# A minibinder against human C11orf68

The starting design is a 92-residue minibinder that rests its first helix and first two strands against human C11orf68.

Target sequence: EDGFTAEHLAAEAMAADMDPWLVFDARTTPATELDAWLAKYPPSQVTRYGDPGSPNSEPVGWIAVYGQGYSPNSGDVQGLQAAWEALQTSGRPITPGTLRQLAITHHVLSGKWLMHLAPGFKLDHAWAGIARAVVEGQLQVAKVSPRAKEGGRQVICVYTDDFTDRLGVLEADSAIRAAGIKCLLTYKPDVYTYLGIYRANRWHLCPTLYESRFQLGGSARGSRVLDRANNVELT

Starting design: SVTIRVEIRLGDRTYRFYWVVDSPEELRRFIELILEWLRYLGVDEVTVEVKADSPEEAREIAEILRELFKELGFKDVTIRVEGDKVEVTGTL

All structures and outcomes described here are computed, and none has been measured in an experiment.

The binder's I8, Y15, F17 and W19 on the strands, with I34, W37, L38 and L41 on the helix, enclose a nonpolar patch around target M14 and M18. Nearby, binder F30 covers target E7 and A10, and L33 meets target E7 and H8. Binder R29 forms a salt bridge with target E7, while E26 brings a like charge close to it. On another target helix, E85 pairs with binder R5, and Q81, W84 and E85 contact binder Y18.

Each design is built on the incumbent, the best design so far, and compared with it. Residues belong to the binder unless marked as the target's.

## The strands and the start of the helix

What happens with V20I in the second strand, E26K in the helix and E49R in the third strand?

Prediction: The design is predicted to bind better and becomes the incumbent. K26 lies against target F4 and E7, removing the like-charge pairing, although R29 loses its salt bridge to target E7. I20 grazes target W84 and L195 where valine grazed target R202, and position 49 has no stable contact either way. Charge relief may contribute, but the replacements are not tested separately.

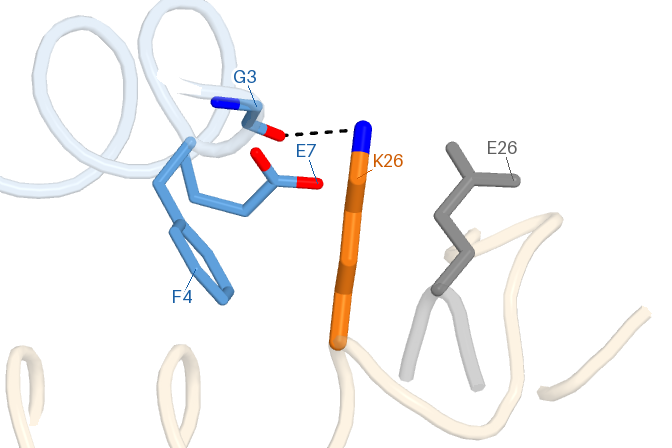
E26K beside target G3, F4 and E7, with the old side chain gray, the new one orange and target residues blue. Here and below, any dashes link polar atoms that lie close in one sampled model; the text goes by what most predictions agree on, which may be fewer bonds.

How does the binder fare with the strand replacements R5H, R16L and W19I?

Prediction: It is predicted to bind far worse, and the incumbent stays. In the incumbent, R5 pairs with target E85, R16 brushes target Q78 and W19 rests on target M14. The new design cannot be placed reliably, so its contacts are unknown. Mostly neutral histidine would probably weaken the salt bridge, and isoleucine offers less surface than tryptophan.

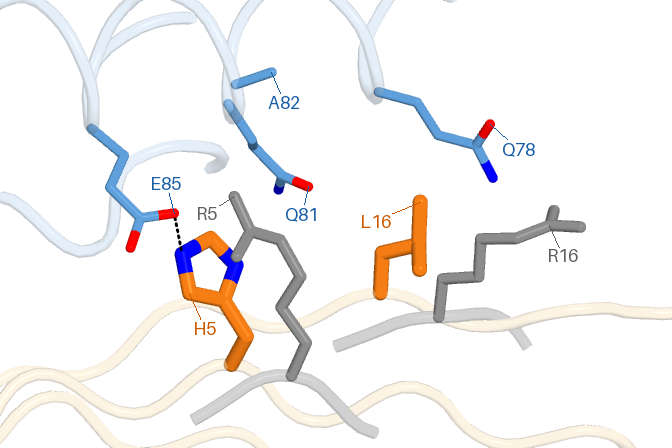
R5H and R16L with target Q78, Q81, A82 and E85.

What about F17V and I20R in the second strand, with R29I in the helix?

Prediction: Far worse binding is predicted, so none is kept. F17 spans target M14, D17 and M18, whereas valine reaches only the first of these. R20 gains a hydrogen bond to target Q88 and contact with target W203, but approaches the positive target R202. I29 touches target F4, as arginine did. Reduced methionine coverage, repulsion and the loss of R5's salt bridge could all contribute.

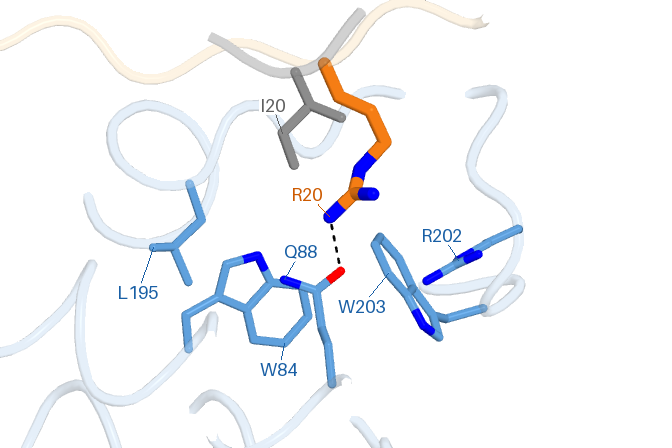
I20R among target W84, Q88, L195, R202 and W203.

What do L10K in the first strand and R16Y in the second do?

Prediction: The design is predicted to bind about as well as the incumbent, which remains. K10 donates a hydrogen bond to the backbone of target M18, where leucine had no lasting contact. Y16 lies against target V77 and Q78, extending arginine's slight touch. Meanwhile F17 leaves target D17 and K26 leaves target E7, perhaps offsetting the gains.

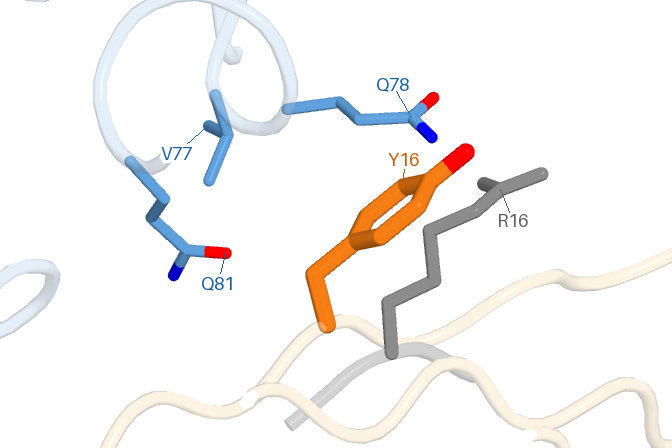
R16Y near target V77, Q78 and Q81.

And if L10K comes with the strand reversions I20V and R49E?

Prediction: This combination is predicted to bind better. It becomes the incumbent, differing from the start by L10K and E26K. Positions 10 and 49 have no stable target contact before or after, and V20 skims target L195 and G196 instead of target W84 and L195. These contacts do not explain the gain.

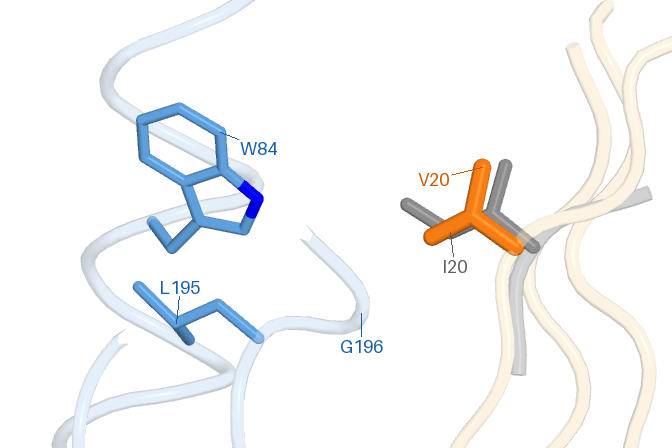
I20V with target W84, L195 and G196.

## Along the helix face

What follows from K26E and F30Y, a helical turn apart?

Prediction: The pair is predicted to bind worse and is dropped. E26 gives up lysine's contacts with target F4 and E7 and finds no steady partner. Y30 keeps the ring against target E7 and A10 and adds target A6. R29 regains its salt bridge, but W37 leaves target M14. The added hydroxyl may suit this alanine-lined surface poorly, though its effect is not isolated.

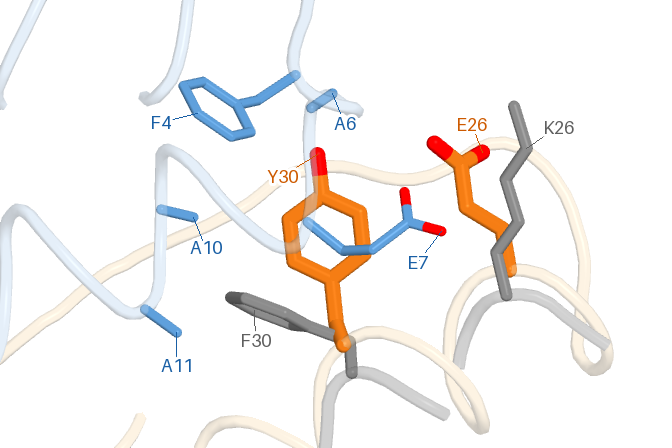
F30Y and K26E with target F4, A6, E7, A10 and A11.

How does K26E do with Y40R, farther along the helix?

Prediction: Predicted binding is essentially unchanged, and the incumbent stays. E26 trades lysine's contacts for a hydrogen bond to target Y198 and a salt bridge to target R199, while sitting near the negative target E7. Position 40 has no steady contact in either form. The new bonds may be balanced by that repulsion and by W37 leaving target M14 and Y49.

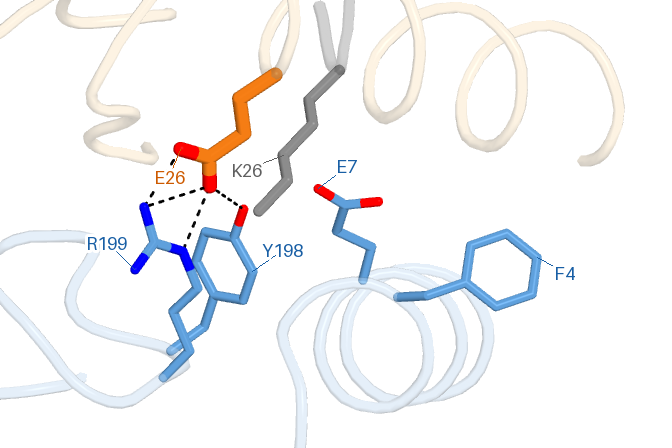
K26E with target F4, E7, Y198 and R199.

What if K26E is paired with L33F, in the middle of the helix?

Prediction: The design is predicted to bind far worse and is set aside. F33 contacts target H8 and A11, whereas leucine met target E7 and H8. E26 sits near target E7 without compensating bonds, and W37 loses target M14. The bulkier ring may disturb how the helix seats, with repulsion adding to the cost.

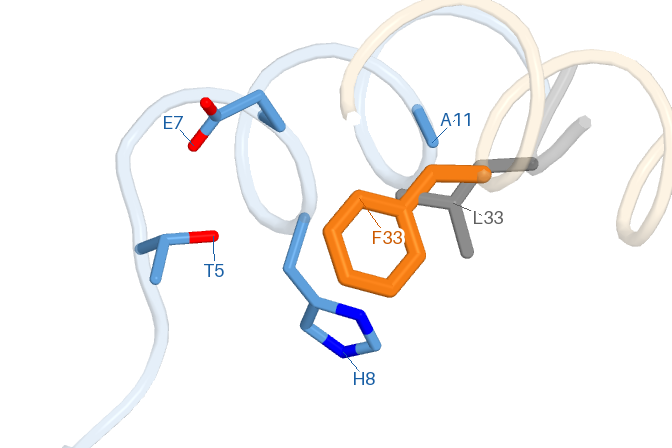
L33F beside target T5, E7, H8 and A11.

What comes of the helix replacements L33G and L41W?

Prediction: Binding is predicted to be far worse, leaving the incumbent in place. G33 loses leucine's contacts and only grazes target A11. W41 keeps target M18 and adds a hydrogen bond to target D19, but loses target A15. Glycine removes packing surface and tends to destabilize helices, a plausible cause, although the large tryptophan may share the blame.

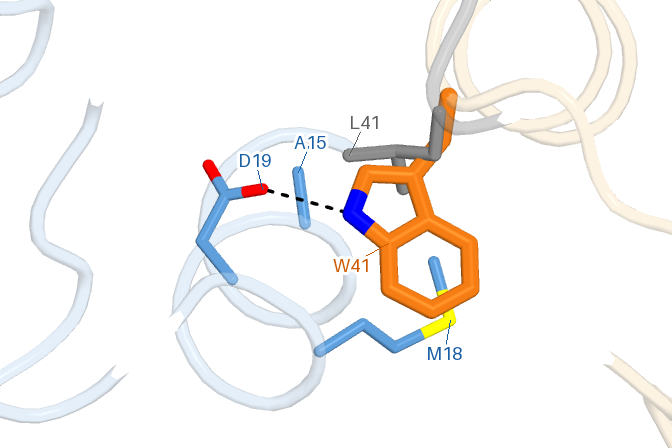
L41W with target A15, M18 and D19.

## The loops and the interface rim

What happens when K26E accompanies D53R, in the loop after the third strand?

Prediction: This design is predicted to bind better and becomes the incumbent. E26 exchanges lysine's contacts for bonds to target Y198 and R199, despite the nearby target E7. S1 meets target W203, W19 meets target Y198, and V20 forms a backbone hydrogen bond with target G196. Neither residue at position 53 contacts the target steadily. Since E26 made the same bonds alongside Y40R without a gain, D53R may help indirectly.

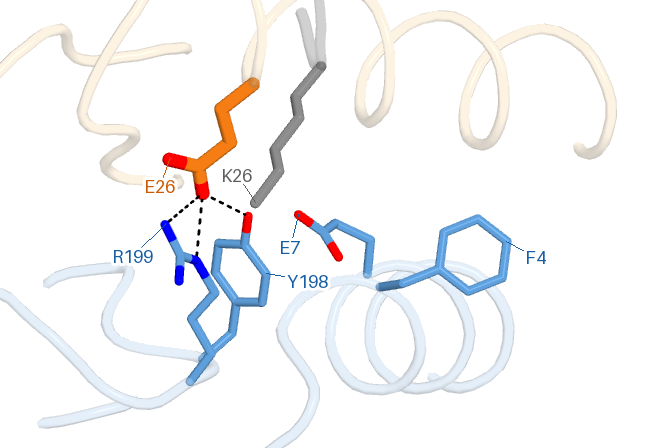
K26E shown with target F4, E7, Y198 and R199.

How do R16T in the second strand and the loop reversion R53D fare?

Prediction: The design is predicted to bind far worse, and neither replacement is kept. T16 brushes target Q81, where arginine had no stable contact, and position 53 still has none. Elsewhere R5 loses its salt bridge to target E85, Y18 leaves target W84 and S1 leaves target W203, suggesting that the sheet sits differently.

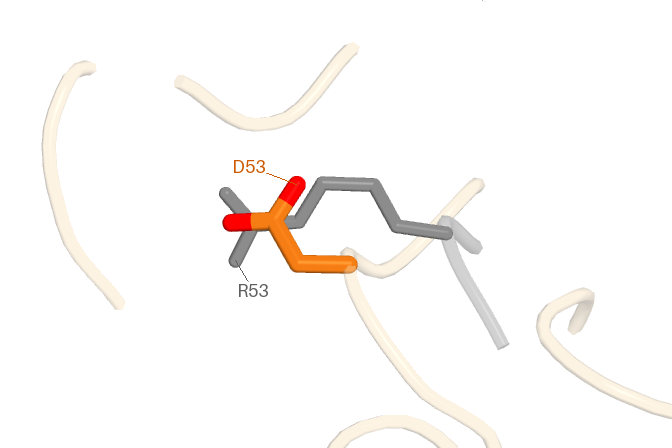
R53D, with no target residue close enough to be drawn.

What about K51W in the third strand, together with R53D?

Prediction: Far worse binding is predicted, so the incumbent holds. W51 lies against target E85 and Q88, where lysine only skimmed the former, and the previously unpaired position 53 gains a salt bridge to target R202. However, S1 loses target W203 and E26 loses its hydrogen bond to target Y198. The new contacts may come at the expense of a more favorable fit.

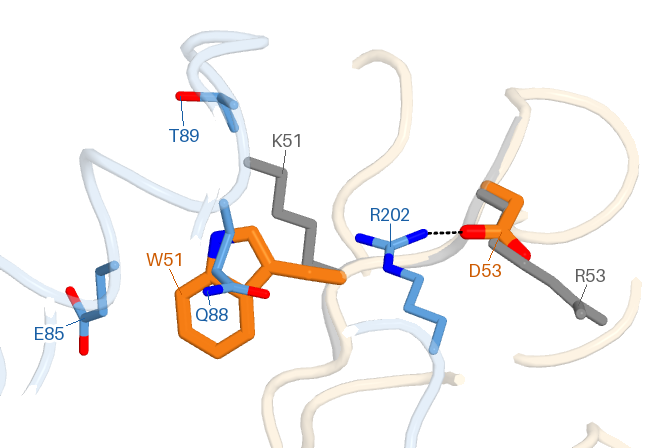
K51W and R53D with target E85, Q88, T89 and R202, the old binder overlaid on the new pose.

What does F30W in the helix do alongside R53D?

Prediction: This pair is predicted to bind far worse and is discarded. W30 retains phenylalanine's contacts with target E7 and A10, but exchanges target Y198 for target A6. Position 53 remains without a steady partner. S1 leaves target W203, W19 leaves target Y198, and V20 loses its backbone bond. The larger ring may fit poorly, though the reversion could also account for these losses.

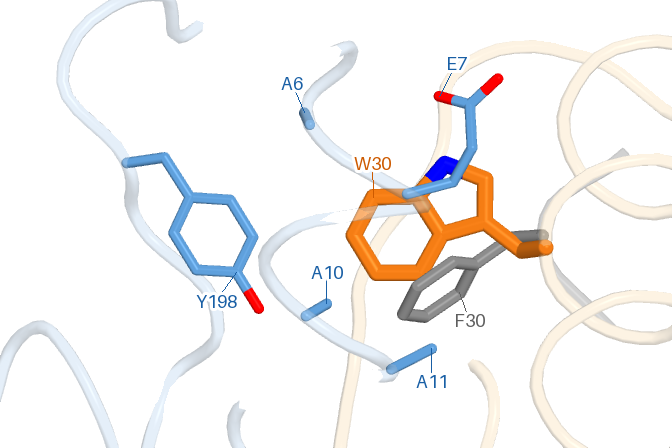
F30W among target A6, E7, A10, A11 and Y198.

What results from the loop replacements D22E and R53D, with E26K in the helix?

Prediction: The design is predicted to bind worse, and the incumbent remains. D22 and E26 both form salt bridges with target R199, whereas E22 merely grazes target R202 and K26 rests on target E7. Position 53 again has no stable contact. The links to target G196, Y198 and W203 also disappear, suggesting a looser hold on this target loop.

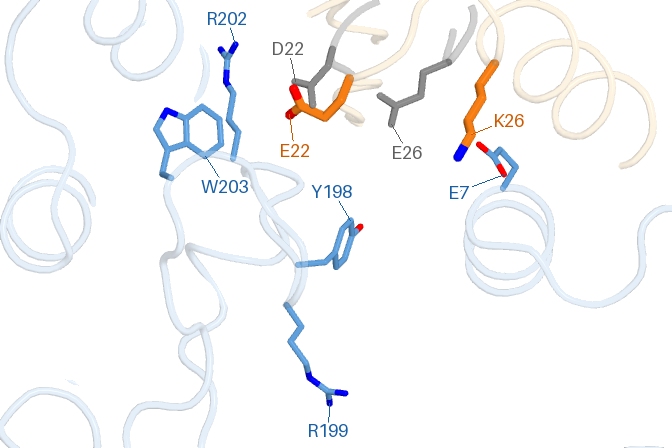
E26K and D22E with target E7, Y198, R199, R202 and W203.

## The whole interface

The best design overall is the incumbent produced by K26E and D53R.

Final design: SVTIRVEIRKGDRTYRFYWVVDSPEELRRFIELILEWLRYLGVDEVTVEVKARSPEEAREIAEILRELFKELGFKDVTIRVEGDKVEVTGTL

It is predicted to bind far better than the start, with a confidently modelled interface. Its only net replacements are L10K and D53R. Neither contacts the target steadily, so their contribution is presumably indirect.

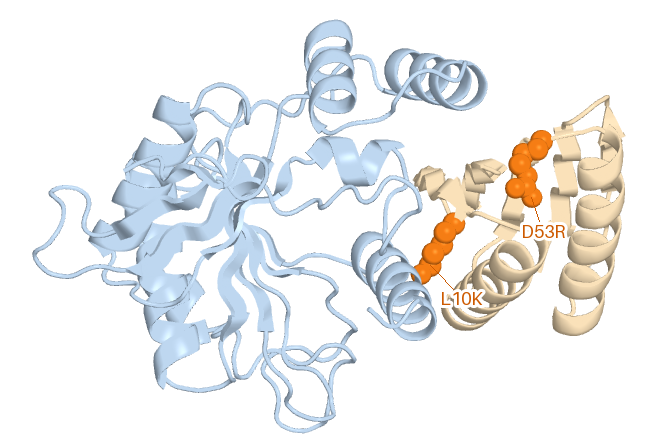
The final complex, with the target pale blue, the binder pale orange and side chains that differ from the start as orange spheres.

What does this target want from a binder?

The predictions favor broad nonpolar coverage of the target helix from A10 to M18. Aromatic Y15, F17, W19, F30 and W37 supply it, together with aliphatic I8, I34, L38 and L41, while L33 covers target E7 and H8. Around that core, they favor positive R5 opposite target E85, aromatic Y18 against target W84, and positive R29 beside target E7. At the target loop, they favor acidic D22 and E26 facing target R199, and a compact V20 whose backbone can pair with target G196.

Designs that shrink F17 or W19, enlarge F30, swap L33 for glycine or phenylalanine, remove R5's charge or put arginine at position 20 are all predicted to bind worse, as are those that revert R53. Each of these replacements comes with others, so the individual cautions are inferences. Overall, the predictions favor preserving the fit of the core and the target loop over adding bulk to reach new contacts.